Nanobody edits against an immunity protein 35 domain

The binder covers one face of a helix, a short strand and the loop leading into that strand, a surface that mixes charged and hydrophobic side chains. The target is an immunity protein 35 domain-containing protein from Chryseobacterium sp. Leaf405. All structures and outcomes here are computed, with no experimental check.

Target sequence: MLTDKEMLEIANKYIKELEQQTNMELEIPKDFVRKSYGNIYDYVGKNRRLAGNAPFLVENMTGKIVVFGTSEDDNYYIREYEAGRWPKISMKKS

Starting nanobody: DVQLVESGGGLVQPGGSLRLSCAASESFSLSGIMAWYRQGPGEQRELVAVIFTSGDTFYADSVKGRFTISRDNAKNMVYLLMSNLRPEDTAVYYCNRLTNGPWGQGTQVTVSS

Modelled complex:
């Protein structure tokens, strides 16, 4: 099981990937949400406001990154994840 | 259909080495953020190592200094070099994307004296 330090290390390295995609400097605030299954982080721009950013979960067993949505509050996505309904996977069936 | 194919596992003595390989079906790129995982008997699948697109890496504390993740984007391959193996490293090893992707069959690594 990953420690808080290990999960934060993964989160910071993931944010560096996002910096390349957005061409912005980003940072993770010190505050985070601890759950039995992992830690939920937010991120902000160092020098300018972001539009459309969403928090993400780092799972403590796998380090898997689960990105939440921006159209609802954070508690909605947490409830959907805990219920097994987030992330949404569109399954097309004939 | 995308499949991840792990290979290179086997039976090895404690202190030994193995190199695992991760390949994918033709259209699935391994050049994103990739990870190795393992699952021991009766255990949950756990993270072992991550390689980011920049080439930066992460290792779980239990394997730090013993395992090395690497990639060859030209061949669409990801590798895990395991050194100084211990009995507790016995598991089925899987590769996958750090975010989301299909799971392969895995490759068994057994470390036994």
């Amino acid at each position: 099981m990953l420690t808080d330090k290990e999960m934060l290390e993964i989160a910071n390295k993931y944010i560096k990937e996002l910096e390349q995609q957005t061409n912005m400097e980003l940072e993770i605030p010190k505050d985070f949400v601890r759950k039995s299954y992992g830690n939920i982080y937010d991120y902000v721009g160092k020098n300018r406001r972001l539009a459309g950013n969403a928090p993400f979960l780092v799972e403590n067993m796998t380090g898997k990154i689960v990105v939440f949505g921006t159209s609802e509050d954070d508690n909605y996505y947490i409830r959907e994840y805990e219920a097994g309904r987030w992330p949404k996977i569109s399954m097309k069936k004939s | 259909d995308v499949q991840l194919v792990e290979s290179g596992g086997g039976l090895v003595q404690p202190g030994g080495s193995l190199r695992l390989s991760c390949a994918a079906s033709e259209s699935f790129s391994l050049s994103g953020i990739m990870a190795w995982y393992r699952q021991g008997p009766g255990e949950q699948r756990e993270l072992v190592a991550v390689i980011f697109t920049s080439g930066d890496t992460f290792y779980a504390d239990s394997v730090k200094g013993r395992f090395t993740i690497s990639r060859d984007n030209a061949k669409n391959m990801v590798y895990l070099l395991m050194s100084n193996l211990r009995p507790e490293d016995t598991a089925v090893y899987y590769c996958n994307r750090l975010t989301n992707g299909p799971w392969g069959q895995g490759t068994q690594v057994t470390v036994s004296s």

Numbering runs sequentially along each chain, not by an antibody scheme. Edits are always to the binder, and the starting design is the first running best.

Step 1 is F52→L, in CDR2. Predicted binding shows a large loss relative to the running best. The phenylalanine lies against K13 and E17 of the target helix, while the leucine variant finds no reliable docking position. A flat ring probably covers the carbon stems of those side chains better than leucine can.

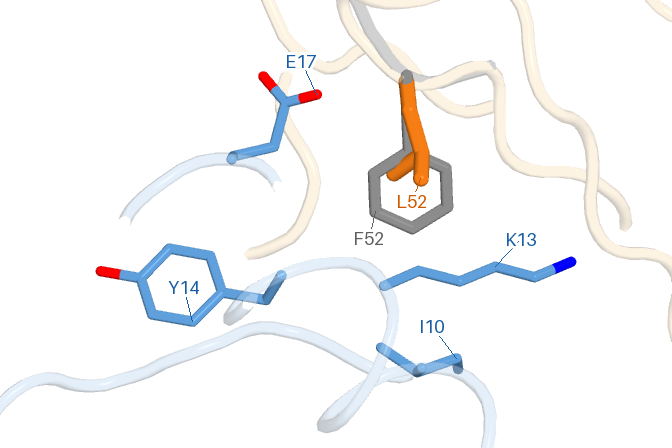
F52→L overlaid on the earlier pose near I10, K13, Y14 and E17, with the old side chain gray, the new one orange and target residues blue. The close-ups each come from a single predicted structure, whose polar contacts are dashed; the text counts only contacts that most of the models share.

Step 2 combines D56→W and F58→K in CDR2 with T99→F in CDR3. The predicted consequence is a large loss, with no dependable pose. The edits remove D56's salt bridge to target K13 and the ring that covers target L2, E6, E9 and I10, and add bulk where T99 only grazes the strand. Their effects cannot be separated.

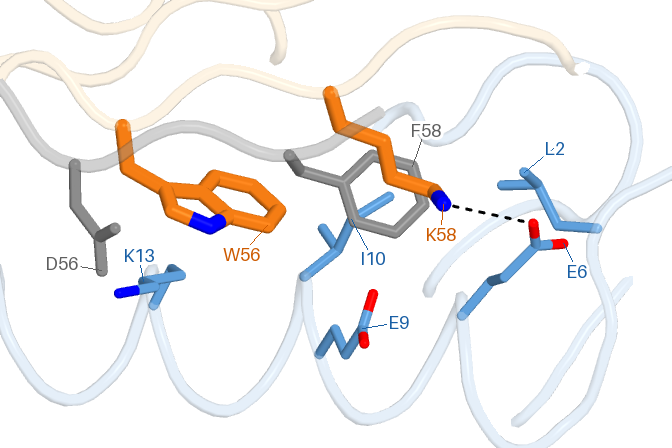
F58→K and D56→W beside target L2, E6, E9, I10 and K13.

Step 3 is F52→G. Of the two designs, the running best is predicted to bind far better. Glycine leaves no side chain to rest on target K13 and E17, and the placement is again uncertain, which suggests that this packing anchors the binder.

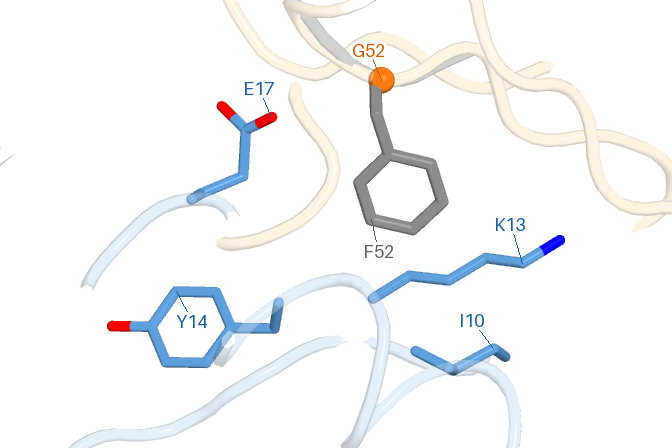
F52→G overlaid on the earlier pose beside target I10, K13, Y14 and E17.

Step 4 brings T53→P in CDR2, with T99→S and N100→H in CDR3. The variant is expected to fall short of the running best. Proline still touches target E17 but loses both threonine hydrogen bonds to it. Among the new contacts, binder S54 bonds to E17, S99 bonds to target K64, and H100 meets target I89. The lost bonds are a plausible cost, though no edit is isolated.

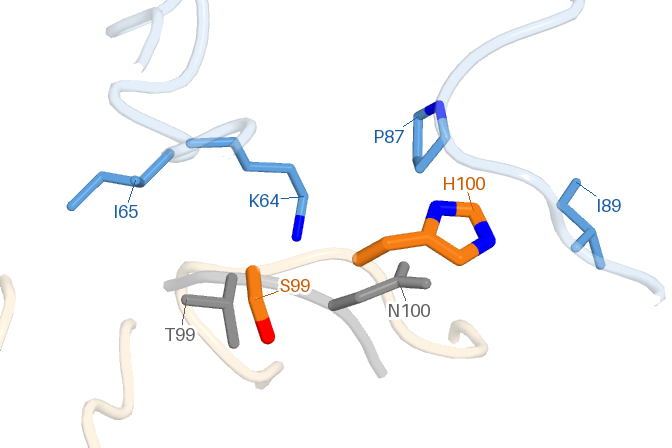
N100→H and T99→S near target K64, I65, P87 and I89.

Step 5 is D56→S. The computed result is weaker binding. Serine hydrogen-bonds to target K13, but the aspartate's packing and salt bridge are gone. A negative charge seems to suit this lysine-bearing stretch of helix better than a neutral hydroxyl.

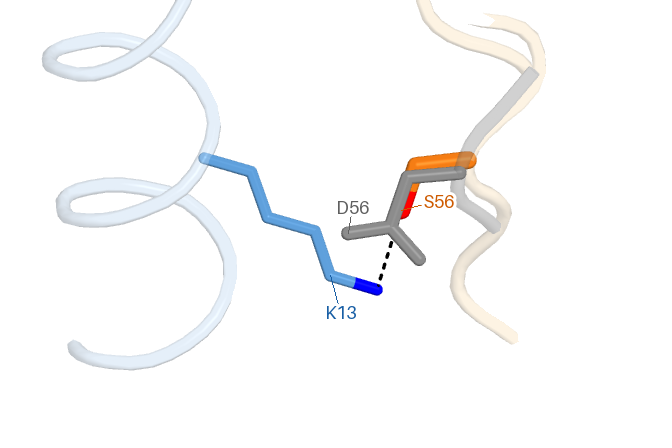
D56→S next to target K13.

Step 6 is G101→D, in CDR3. The predicted effect on binding is a loss. Glycine has no lasting target contact, and aspartate only brushes K64. Elsewhere, binder D56 switches its salt bridge from target K13 to K16, and binder N100 meets target P87. These shifts do not clearly explain the result.

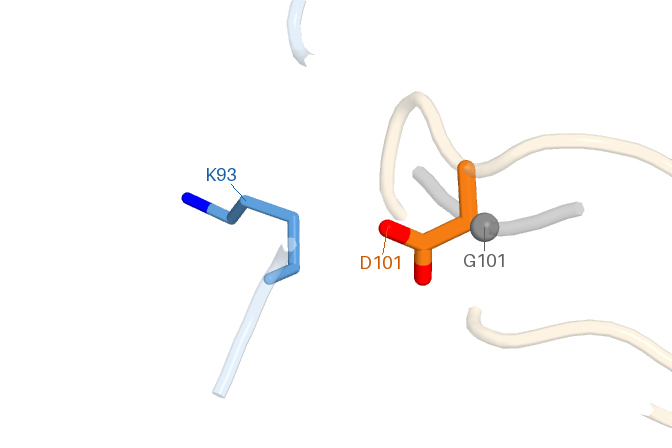
G101→D shown with target K93.

Step 7 is N100→G. The variant is predicted to be the better binder and becomes the running best. Asparagine skims target K64 and I89, and glycine skims only K64. No contact is added, so the benefit may lie in a freer CDR3 backbone.

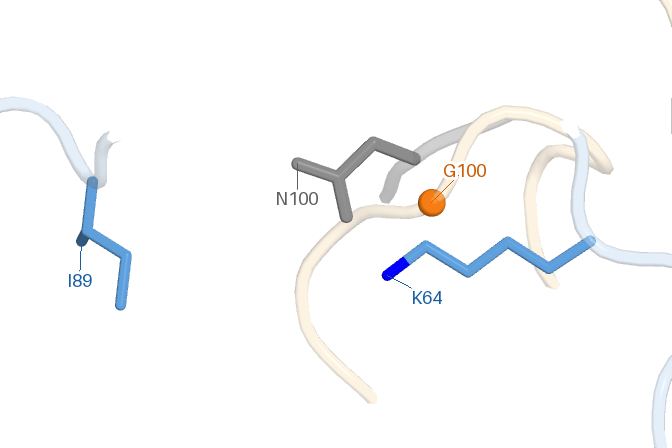
N100→G near target K64 and I89.

Step 8 is S54→N, in CDR2. The variant is expected to roughly equal the running best and is not kept. Serine's backbone hydrogen bond to target E17 gives way to glancing contacts with K16 and Q20, while binder F52 shifts from target E17 to Y14. The changes may offset each other.

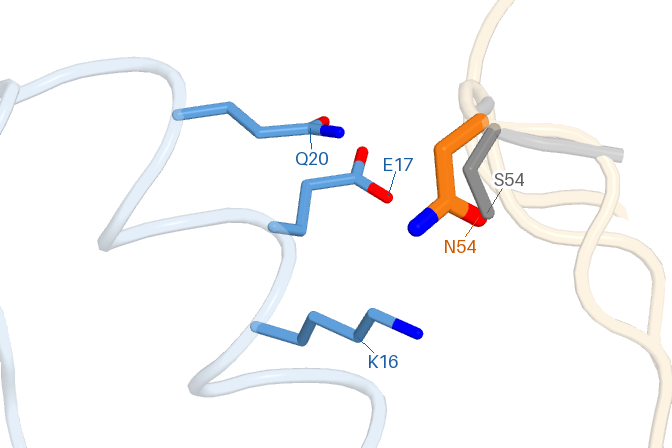
S54→N beside target K16, E17 and Q20.

Step 9 is L98→F, in CDR3. Modelled binding suffers a large loss. Leucine rests on target G63 and I65 and makes a backbone-to-backbone hydrogen bond with I65. Phenylalanine keeps all of this and also reaches target I10 and K64. The contact gains do not account for the drop, but the ring may be too bulky for the space between helix and strand.

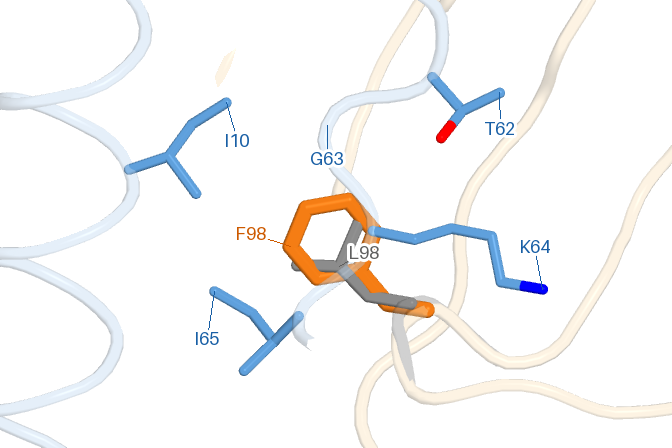
L98→F among target I10, T62, G63, K64 and I65.

Step 10 is G100→W. The predicted consequence is weaker binding. Where glycine grazes target K64, tryptophan settles against I89, and binder R97 and W103 pick up contacts with K64. Together with step 7, this suggests that a compact, flexible loop matters more here than reaching I89.

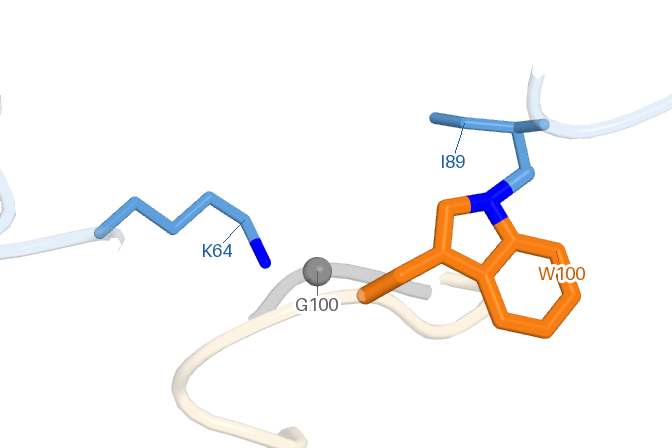
G100→W near target K64 and I89.

Step 11 is F52→Y. The running best remains the better predicted binder. Tyrosine keeps the packing on target K13 and E17 and adds a hydrogen bond to the backbone of I10. That bond may not repay the cost of taking a hydroxyl out of water and fitting it against the helix.

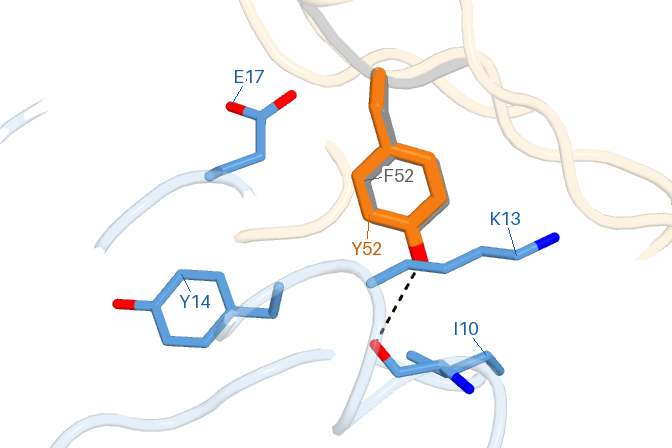
F52→Y against target I10, K13, Y14 and E17.

Step 12 combines I33→V in CDR1 with F52→Y and T53→R. The variant is expected to fall far short, and its pose is unresolved. In the running best, I33 touches target Y14 and E17, F52 covers K13 and E17, and T53 hydrogen-bonds to E17. Tyrosine alone costs less, so the other edits probably contribute, even though arginine's charge complements glutamate.

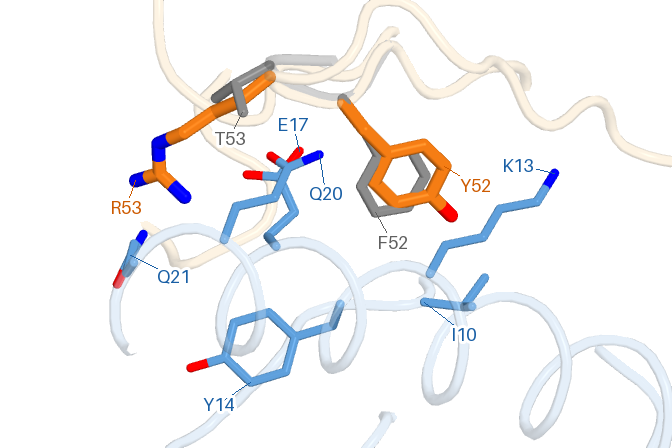
F52→Y and T53→R overlaid on the earlier pose near target I10, K13, Y14, E17, Q20 and Q21.

Step 13 is S54→T. Predicted binding improves, and the edit is carried forward. Serine's backbone bond to target E17 is replaced by packing on E17 and Q20. Binder F52 also reaches target Y14, and framework Y37 bonds to the backbone of target T62. The added methyl group may seat CDR2 more snugly than either serine or asparagine does.

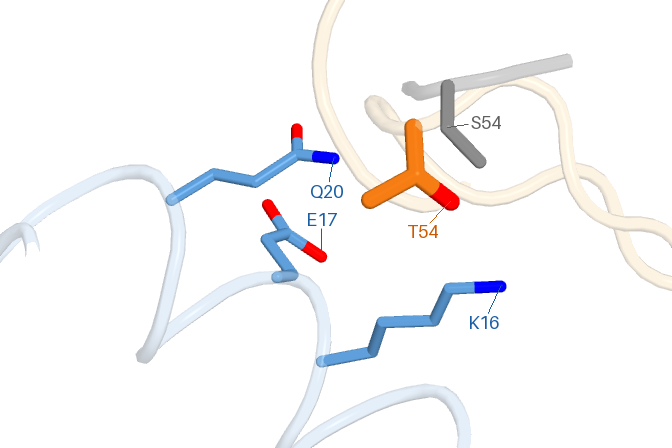
S54→T beside target K16, E17 and Q20.

Step 14 brings F28→H and I33→P in CDR1, with N96→E in CDR3. The predicted consequence is a gain, and all three enter the running best. Position 96, previously out of contact, now packs on target K64 and forms a salt bridge with it. P33 keeps isoleucine's contact with target E17 but not Y14, and position 28 has no persistent contact either way. Binder T99 gains target I65, while framework contacts with target M61 and L2 lapse. The charge pair is an appealing explanation, but the gain belongs to the set.

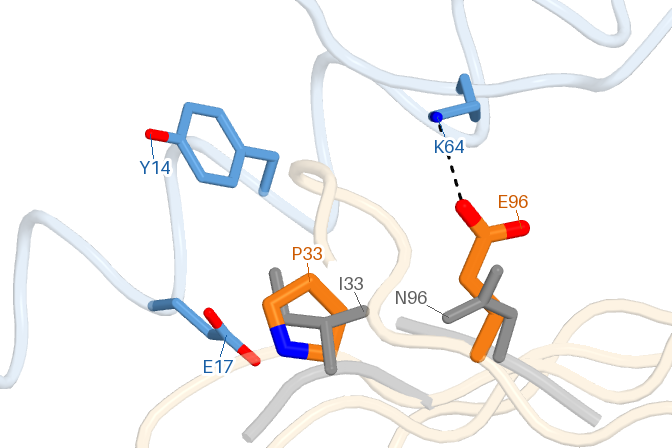
I33→P and N96→E with target Y14, E17 and K64.

Step 15 is P33→H. The running best is predicted to bind far better than this variant. Proline touches only target E17, whereas histidine also meets Y14 and hydrogen-bonds to E17. However, binder T53 loses its backbone bond to E17, and binder L98 loses contact with target K64. The larger ring may disturb its neighbours' fit.

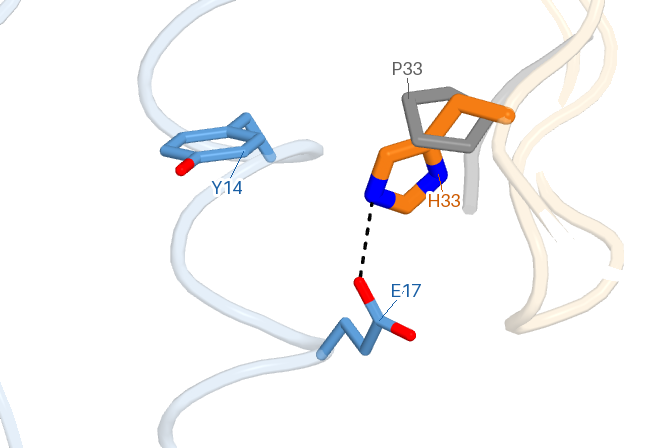
P33→H beside target Y14 and E17.

Step 16 combines F52→W, T53→K and L98→I. The variant is expected to fall well below the running best. Tryptophan keeps target I10 and K13 but trades Y14 for E17. Lysine retains only the backbone bond to E17, with no salt bridge. Isoleucine keeps the backbone bond to target I65 but stops packing on K64 and I65. Any of these could contribute.

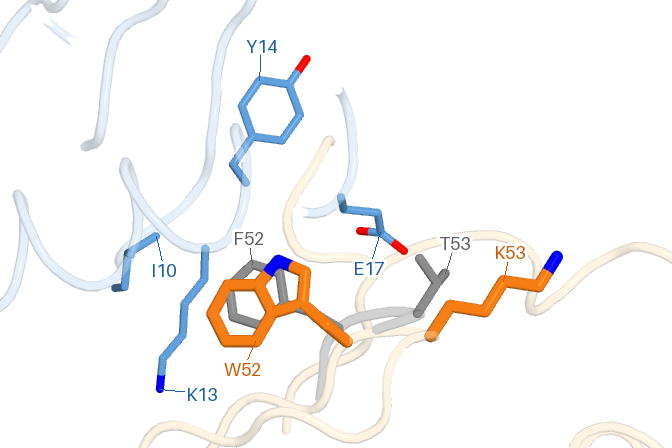
F52→W and T53→K against target I10, K13, Y14 and E17.

The best design overall comes from step 14 and carries F28→H, I33→P, S54→T, N96→E and N100→G. It has a confidently modelled interface and is predicted to bind far better than the start.

Final sequence: DVQLVESGGGLVQPGGSLRLSCAASESHSLSGPMAWYRQGPGEQRELVAVIFTTGDTFYADSVKGRFTISRDNAKNMVYLLMSNLRPEDTAVYYCERLTGGPWGQGTQVTVSS

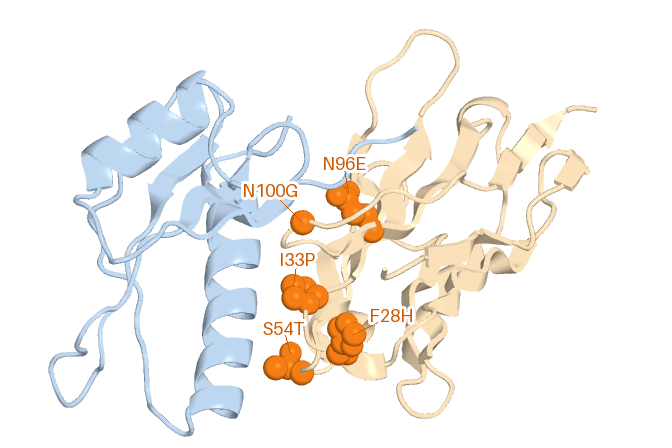
The whole final complex, with the target pale blue, the binder pale orange and side chains that differ from the start as orange spheres.

On the target helix, the predictions favor phenylalanine at binder position 52, against I10, K13 and Y14, over smaller or hydroxyl-bearing alternatives. They favor threonine at 54, packed on E17, and aspartate at 56, near K13 and K16. The best design also has T53 hydrogen-bonding to E17 and F58 covering L2, E6, E9 and I10, though neither is changed alone.

Along the target strand, they favor leucine at binder position 98, with its backbone bonded to I65, and glycine at 100 and 101. Glutamate at 96, paired with K64, and proline at 33 have support as part of a set. Framework Y37 and L47 rest on target T62. The predictions argue against histidine at 33, phenylalanine at 98 and tryptophan at 100, each of which adds contacts yet weakens modelled binding.